# Fitting a helical minibinder to an ASCH domain

A protein surface that mixes charged groups with hydrophobic ones poses a double problem. A binder must cover the nonpolar side chains closely, yet any polar group it takes out of water needs a new partner. The target here, an ASC-1 homology (ASCH) domain-containing protein from Actinomycetes, presents such a surface, formed mostly by helices and loops.

The target sequence is: MREMRLSRPYFELVADGRKTVEVRVLSPKVRGLAAGDLIRFVCGQDQVLTRVVRVARHADFEELLDAEGVERVNPDAARDEQLDAVRHIYPPEKEALGVLAIEIERVRP

The starting design, a minibinder of 73 residues, is: SRNSGGITDEERDRIRRLVPIFINAIQSDDGSDDEKEAARRALAAGEETVREGLRLAPGDPELEAMLREVLSQ

The two are predicted to dock like this:
């Protein structure tokens, strides 16, 4: 099982079921992540358990957002704002290695 | 927001939307080298974003609070 931290706004989106796609660059941390795997998202003392429904690889963040839907990644930010932010974080050579869309569903009692 | 100096409401709203994205990126704690590098870049981007706002609106309390949050990461 993997553990991932989220800021409060993103954590609440997952906990409310409004964010169903998490985005990562390809890296050792996400290697081998597959449908059926569990991810525990944490924020402070709060957590929400999720199951991976689908993992999809895209050539870059733009293709990912167009294919997956901006609203599923973050319904509260515009497409260009999301693109600008991730491109400030990851240099083009990291993005060019590929990006991963991780579709999740909450594991409810 | 007249006491913002030269910052527009649209610019302020943009900063409000971007800073949580940068903070979210910083909070990855699994320790991979790629994630640590991304966290450093996200911290620098968040700090630069808020400091640009403060150059336009020196002493703005909302922007100062955002800067403190970014720097506490």
């Amino acid at each position: 099982m993997r553990e991932m931290r989220l800021s409060r706004p993103y954590f609440e989106l997952v906990a409310d079921g409004r964010k169903t796609v998490e985005v990562r660059v390809l890296s050792p941390k996400v290697r081998g992540l597959a449908a059926g795997d569990l991810i525990r998202f944490v924020c402070g003392q709060d957590q929400v358990l999720t199951r991976v429904v689908r993992v999809a690889r895209h050539a870059d963040f733009e293709e990912l957002l167009d294919a997956e839907g901006v609203e599923r990644v973050n319904p509260d930010a515009a497409r260009d704002e999301q693109l600008d932010a991730v491109r400030h974080i990851y240099p083009p050579e990291k993005e060019a290695l590929g990006v991963l869309a991780i579709e999740i569903e909450r594991v409810r009692p | 927001s007249r006491n913002s100096g030269g910052i527009t409401d649209e610019e302020r709203d943009r900063i409000r939307r971007l800073v949580p994205i940068f903070i979210n990126a910083i909070q990855s704690d699994d320790g991979s080298d790629d994630e640590k590098e991304a966290a450093r870049r996200a911290l620098a981007a968040g700090e630069e974003t808020v400091r640009e706002g403060l150059r336009l609106a020196p002493g703005d309390p909302e922007l100062e609070a955002m800067l403190r949050e970014v720097l506490s990461q």

All structures and binding effects here are computed predictions, and experiments might show otherwise.

At the outset, the binder's first helix lies against target residues that include Ser7, Tyr10, Glu81, Ala85 and Ile89. Its second helix runs past the target's His88 to Pro91 and offers acidic side chains to target Arg24 and Lys94. Each candidate introduces one mutation into the best binder so far, called the working design, and is compared with it.

## Candidate 1: p.Ser72Ala

Binder Ser72, in the third helix, has no lasting contact with the target, and alanine removes its hydroxyl. Following p.Ser72Ala, the complex is predicted to be about equally stable. Alanine does not engage the target either, so the hydroxyl probably matters little. The working design keeps serine.

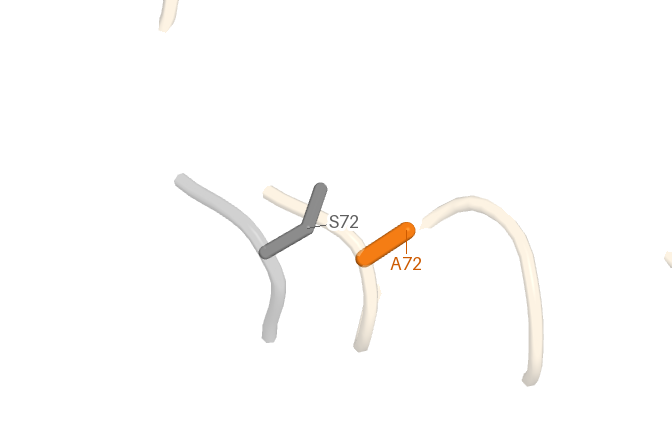
The p.Ser72Ala site, with the old side chain in gray and the new in orange; target residues, blue in these close-ups, are too distant to appear here. Each close-up shows one of several predicted models, with close polar atoms joined by dashes; the text goes by what most predictions agree on, which may be fewer bonds.

## Candidate 2: p.Met66Leu

Branched leucine replaces the flexible Met66, another third-helix residue without a steady target partner. On the prediction, I'd call p.Met66Leu a heavy loss for binding. The variant cannot be placed reliably on the target, and the interface contacts do not explain why. Altered packing within the binder is one possibility. Methionine stays.

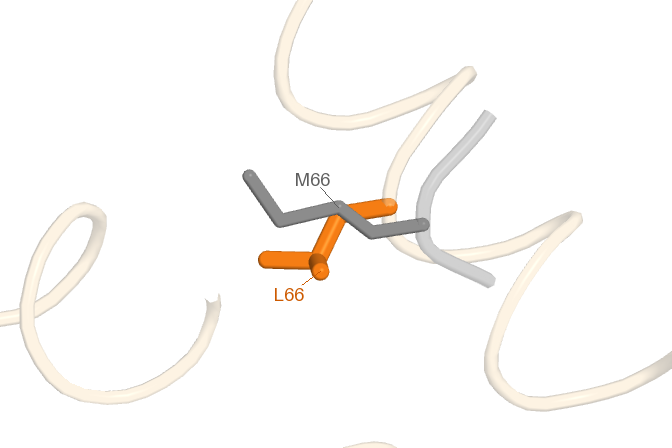
The p.Met66Leu variant laid onto the working design's pose, with no target residue near enough to draw.

## Candidate 3: p.Ile21Phe

Ile21, in the binder's first helix, rests against target Tyr10 and Ala85. Phenylalanine keeps the position hydrophobic but makes it aromatic. Against the target, the p.Ile21Phe variant is predicted to perform worse than the working design. Its binding arrangement is uncertain, perhaps because a broad, rigid ring fits this space less well than isoleucine, which is retained.

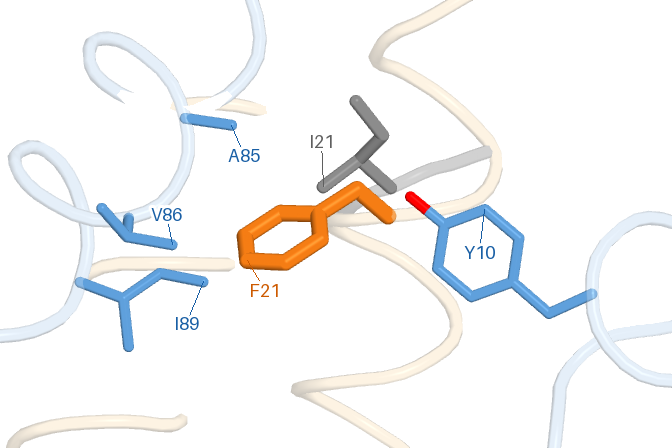
The p.Ile21Phe site with target Tyr10, Ala85, Val86 and Ile89.

## Candidate 4: p.Arg17Ile

Binder Arg17, a turn earlier in the same helix, lies along target Glu81 and forms a salt bridge with it. Isoleucine is shorter and uncharged. The p.Arg17Ile mutant is expected to bind far less avidly than the working design, and is set aside. No dependable complex emerges. A hydrocarbon cannot pair with a carboxylate, so losing the salt bridge is a likely cause.

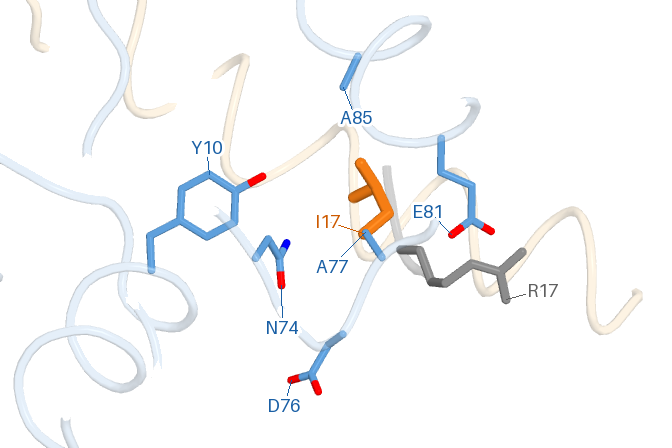
The p.Arg17Ile site with target Tyr10, Asp76, Glu81 and Ala85.

## Candidate 5: p.Arg17Tyr

Tyrosine offers a ring and a hydroxyl where binder Arg17 pairs with target Glu81. One would expect the p.Arg17Tyr variant, from the computation, to bind much more weakly than the working design. Its position on the target is unresolved. Although a phenol can donate a hydrogen bond to glutamate, it presumably makes a poor substitute for a flexible, charged side chain. Arginine remains.

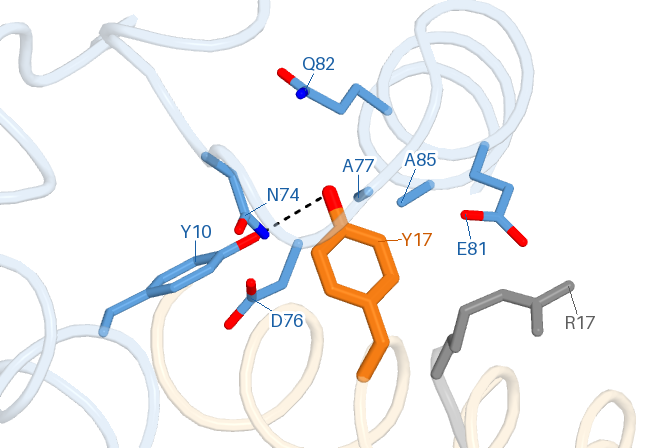
The p.Arg17Tyr site with target Tyr10, Asp76, Glu81 and Gln82.

## Candidate 6: p.Ala42Leu

In the binder's second helix, the methyl group of Ala42 touches target Ile89, and leucine enlarges this nonpolar group. Following p.Ala42Leu, the modelled complex is much less stable. Its geometry is too uncertain to assign contacts. The helix may approach the target so closely that extra bulk holds the surfaces apart. Alanine is kept.

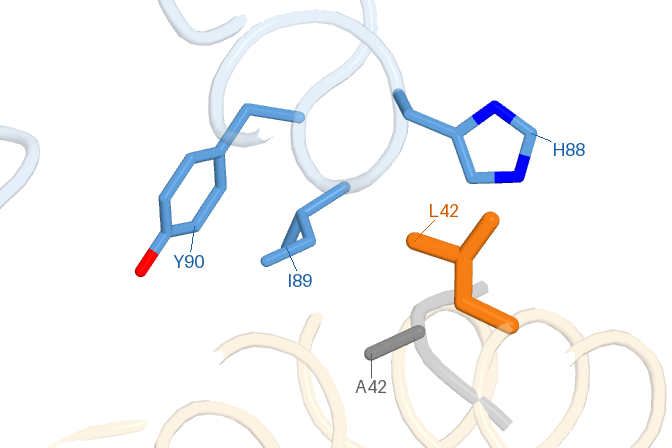
The p.Ala42Leu site with target His88, Ile89 and Tyr90.

## Candidate 7: p.Arg17Asn

Asparagine puts a short, neutral amide in place of binder Arg17, the salt-bridge partner of target Glu81. I'd call p.Arg17Asn a large setback for predicted binding. The variant finds no convincing seat on the target and is dropped. Polarity alone seems insufficient, as asparagine has neither the reach nor the charge of arginine.

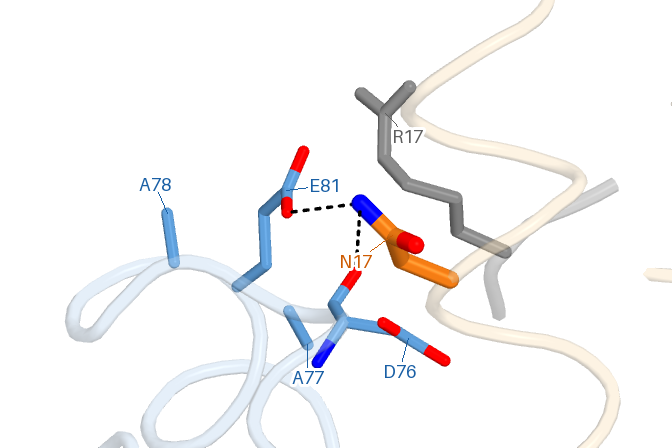
The p.Arg17Asn site with target Asp76, Ala77, Ala78 and Glu81.

## Candidate 8: p.Arg14His

Arg14, in the binder's first helix, only grazes target Glu81. Histidine is shorter and mostly uncharged at neutral pH. Against the target, the p.Arg14His variant is computed to perform worse than the working design. No well-defined interface results. Because attraction between charges extends beyond direct contact, arginine may be helping near the target's acidic Glu81 and Asp84. It stays in place.

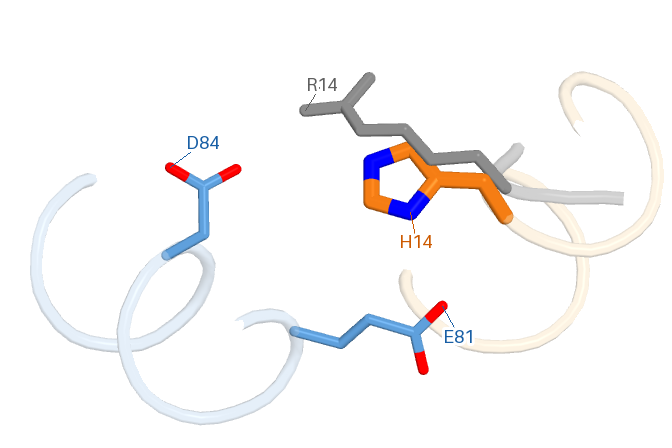
The p.Arg14His site with target Glu81 and Asp84.

## Candidate 9: p.Asn24Trp

Binder Asn24, in the first helix, nestles against target Leu6, Ser7 and Tyr10 and hydrogen-bonds to the Ser7 backbone. Tryptophan exchanges its amide for an indole. The p.Asn24Trp mutant should, by prediction, bind far less avidly than the working design. Its placement is doubtful, plausibly because the large ring crowds the target loop and cannot reproduce the amide's bonding geometry. Asparagine is retained.

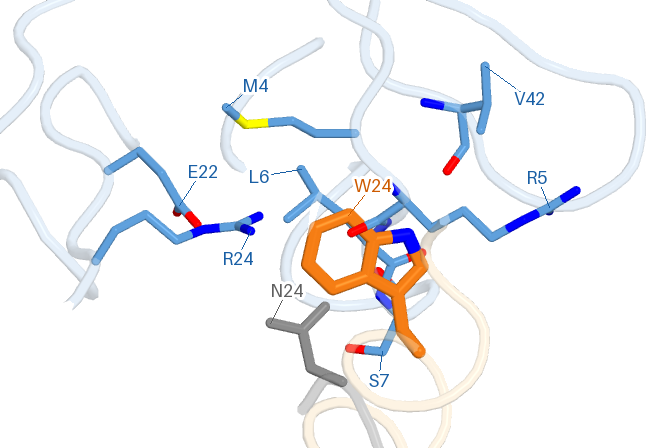
The p.Asn24Trp variant laid onto the working design's pose, with target Arg5, Leu6, Ser7 and Arg24.

## Candidate 10: p.Asn24Tyr

Tyrosine, an aromatic residue with a polar tip, now replaces binder Asn24 at its contact with the target's Ser7 backbone. One would expect the p.Asn24Tyr variant to bind much more weakly than the working design. The model yields no trustworthy contacts. The hydroxyl probably lies too far from the helix to stand in for the compact amide, and the mutation is discarded.

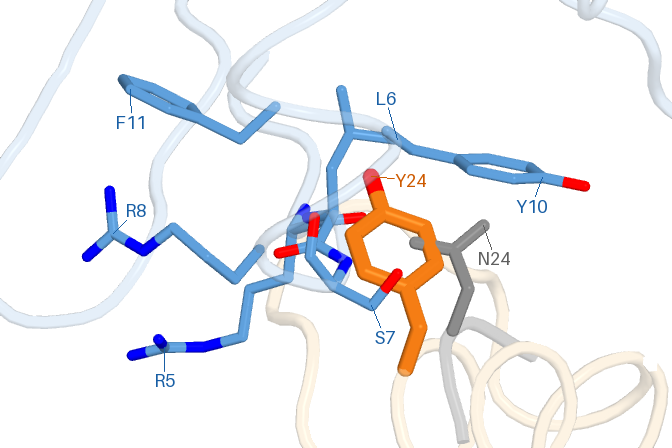
The p.Asn24Tyr variant laid onto the working design's pose, with target Leu6, Ser7, Tyr10 and Phe11.

## Candidate 11: p.Arg17Lys

Lysine preserves the positive charge with which binder Arg17 meets target Glu81. Following p.Arg17Lys, the complex is predicted to be far less stable. The partners settle into no clear arrangement. Charge alone therefore seems inadequate. Arginine's longer reach and flat guanidinium group, which can donate hydrogen bonds in several directions, could explain its advantage over isoleucine, tyrosine, asparagine and lysine alike. The working design is unchanged.

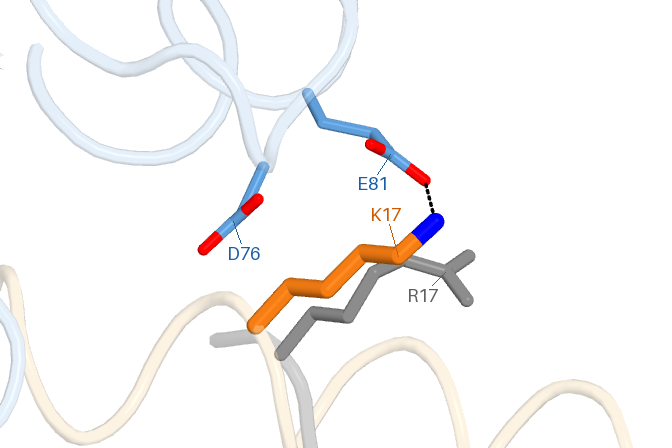
The p.Arg17Lys site with target Asp76 and Glu81.

## Candidate 12: p.Gln27Glu

Gln27, near the end of the binder's first helix, touches target Ser7 and hydrogen-bonds to its backbone. Glutamate has nearly the same shape but is negatively charged. I'd call p.Gln27Glu a major loss for modelled binding. The bound structure is uncertain. A carboxylate lacks the amide's hydrogen-bond donor and is harder to remove from water, either of which could be responsible. Glutamine stays.

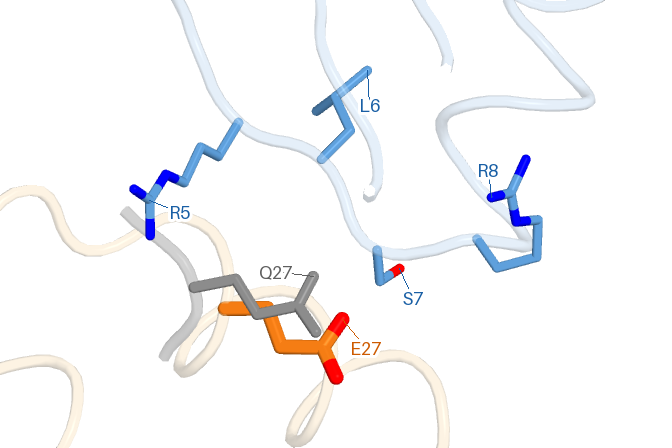
The p.Gln27Glu site with target Arg5, Leu6, Ser7 and Arg8.

## Candidate 13: p.Lys36Glu

Lys36, early in the binder's second helix, has no persistent target contact, and glutamate reverses its charge. Against the target, the p.Lys36Glu variant is predicted to perform far better, and it becomes the working design.

Glu36 has no steady partner on the target either, but contacts shift elsewhere. Binder Arg41 gains hydrogen bonds to the backbone of target His88 and Ile89. Meanwhile, binder Gln27 loses its bond to the target's Ser7 backbone, and binder Ala42 parts from target Ile89. The benefit thus appears indirect. A negative charge near a helix's amino terminus can stabilize it, and may also suit a target region bearing Arg24, Lys29 and Lys94. The contacts establish neither explanation.

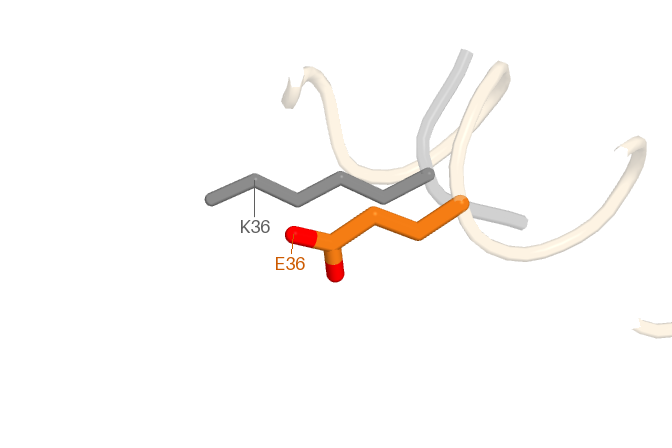
The p.Lys36Glu site, with no target residue close enough to be shown.

## Candidate 14: p.Gln27Phe

In the working design, which now carries Glu36, binder Gln27 still leans on target Ser7. Phenylalanine substitutes a nonpolar ring. The p.Gln27Phe mutant is expected to bind much less avidly, and is not adopted.

The ring touches target Arg5, Leu6 and Ser7. Binder Pro20 also gains contact with target Pro9 and Tyr10, as binder Ile23 does with target Ser7. However, the salt bridge from binder Arg14 to target Asp84 disappears, along with the packing of binder Phe22 against target His88 and the hydrogen bond from binder Ser28 to the target's Arg5 backbone. The ring may tilt the helix, gaining local packing at the expense of more valuable interactions.

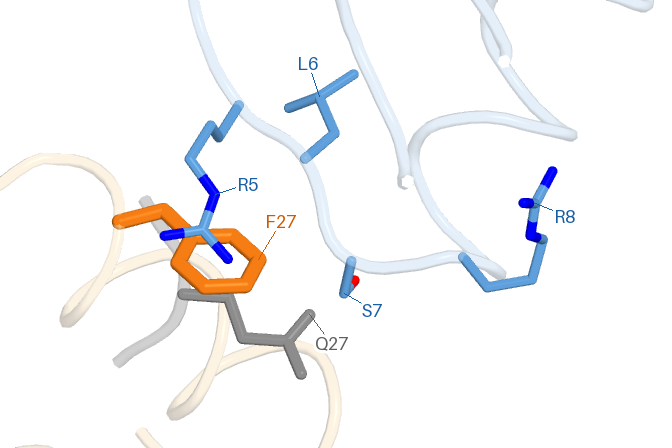
The p.Gln27Phe site with target Arg5, Leu6, Ser7 and Arg8.

## Candidate 15: p.Ala25Ile

Ala25, in the binder's first helix, sits against target Ile89. Isoleucine adds nonpolar bulk that branches next to the backbone. One would expect the p.Ala25Ile variant to bind far more weakly than the working design. It has no reliable orientation on the target, suggesting that a methyl group already fills the available room. Alanine remains.

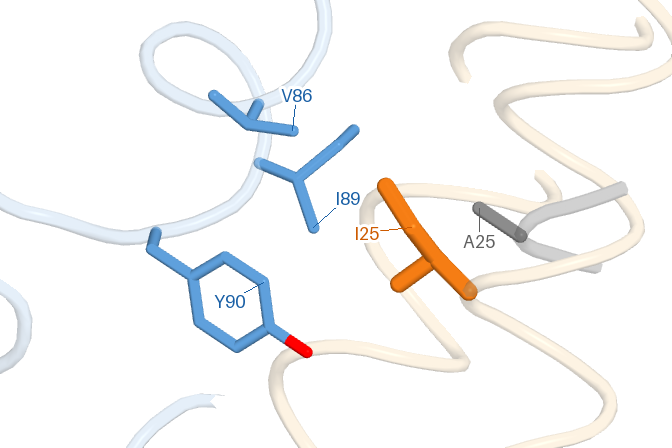
The p.Ala25Ile site with target Val86, Ile89 and Tyr90.

## Candidate 16: p.Arg17Tyr

Tyrosine now replaces Arg17 in the binder carrying Glu36, where arginine still forms its salt bridge to target Glu81. Following p.Arg17Tyr, the computed complex is much less stable. Its structure is again poorly defined. The change in the second helix apparently cannot compensate for losing the guanidinium contact, so arginine is kept.

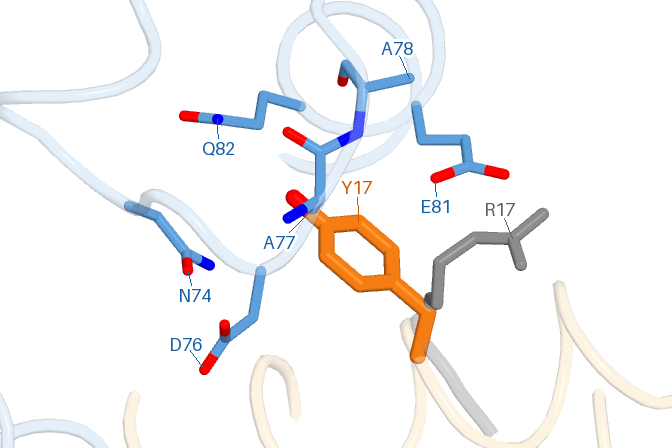
The p.Arg17Tyr variant laid onto the working design's pose, with target Asn74, Asp76, Glu81 and Gln82.

## Candidate 17: p.Asn24Trp

Tryptophan is likewise tested at position 24 alongside Glu36. Here binder Asn24 hydrogen-bonds to both the backbone and side chain of target Ser7, while fitting against that residue and target Tyr10. I'd call p.Asn24Trp a severe loss for predicted binding. No credible bound arrangement appears. As before, a ring seems unable to replace a small, precisely placed amide, and asparagine stays.

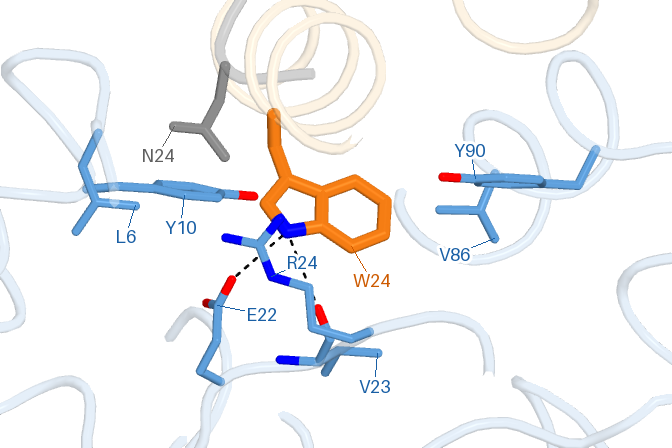
The p.Asn24Trp site with target Leu6, Tyr10, Arg24, Val86 and Tyr90.

## Candidate 18: p.Asp29Asn

Asp29, in the loop after the binder's first helix, just brushes target Arg5. Asparagine removes its charge with little change in shape. Against the target, the p.Asp29Asn variant is predicted to perform better than the working design, and it is carried forward.

Asn29 makes similarly marginal contact with target Arg5, and binder Ser28 loses its hydrogen bond to that residue's backbone, so the contacts do not account for the gain. One possibility is reduced repulsion within a binder segment rich in acidic residues.

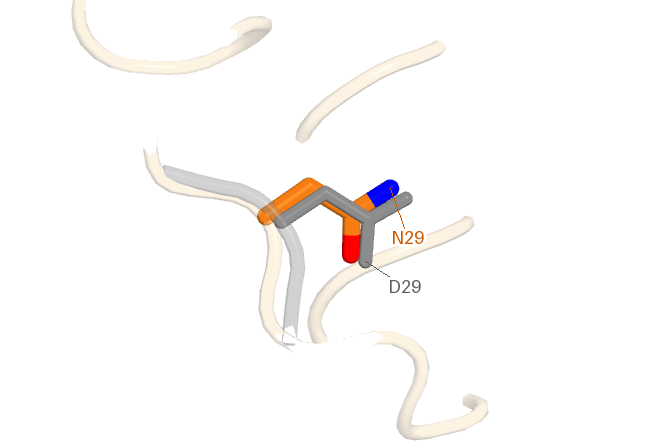
The p.Asp29Asn site, with no target residue near enough to appear.

## The resulting design

The best design overall combines p.Lys36Glu with p.Asp29Asn. It is predicted to bind far better than the starting design, and its interface is modelled with confidence.

Its sequence is: SRNSGGITDEERDRIRRLVPIFINAIQSNDGSDDEEEAARRALAAGEETVREGLRLAPGDPELEAMLREVLSQ

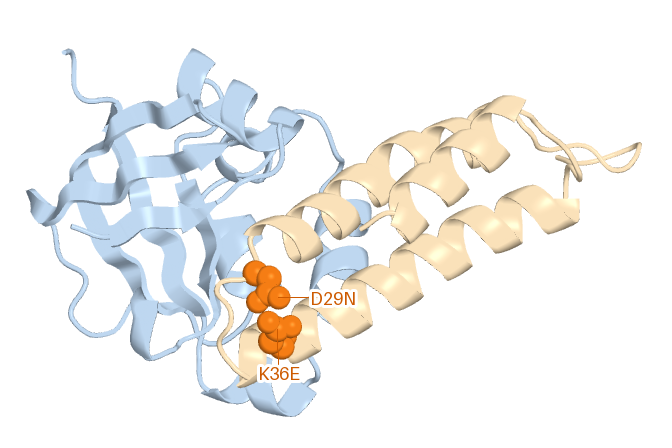
The whole final complex, with the target pale blue, the binder pale orange and the side chains introduced by p.Lys36Glu and p.Asp29Asn as orange spheres.

## What this target wants from a binder

The predictions favor a closely fitted hydrophobic center flanked by specific polar contacts. On one flank, target Glu81 calls for arginine at binder position 17, where even lysine falls far short. Binder Arg14, which pairs with target Asp84, is preferred to histidine. On the other flank, the target loop around Ser7 favors the neutral amides of binder Asn24 and Gln27.

In the center, binder Ile21, Phe22 and Ala25 together cover target Ala85, His88 and Ile89. From the second helix, binder Arg41 bonds to the target backbone at His88 and Ile89, binder Asp34 pairs with target Lys94, and binder Glu35 bonds to target Tyr90, although these second-helix residues and Phe22 are untested by mutation. Outside the main contacts, the predictions favor glutamate over lysine at binder position 36 and, in that setting, asparagine over aspartate at 29.

The changes they disfavor in the binder are added bulk at positions 21, 25 and 42, aromatic rings at 24 and 27, a negative charge at 27, and replacement of Arg17. They also favor keeping Met66 over leucine, even though it makes no steady contact with the target.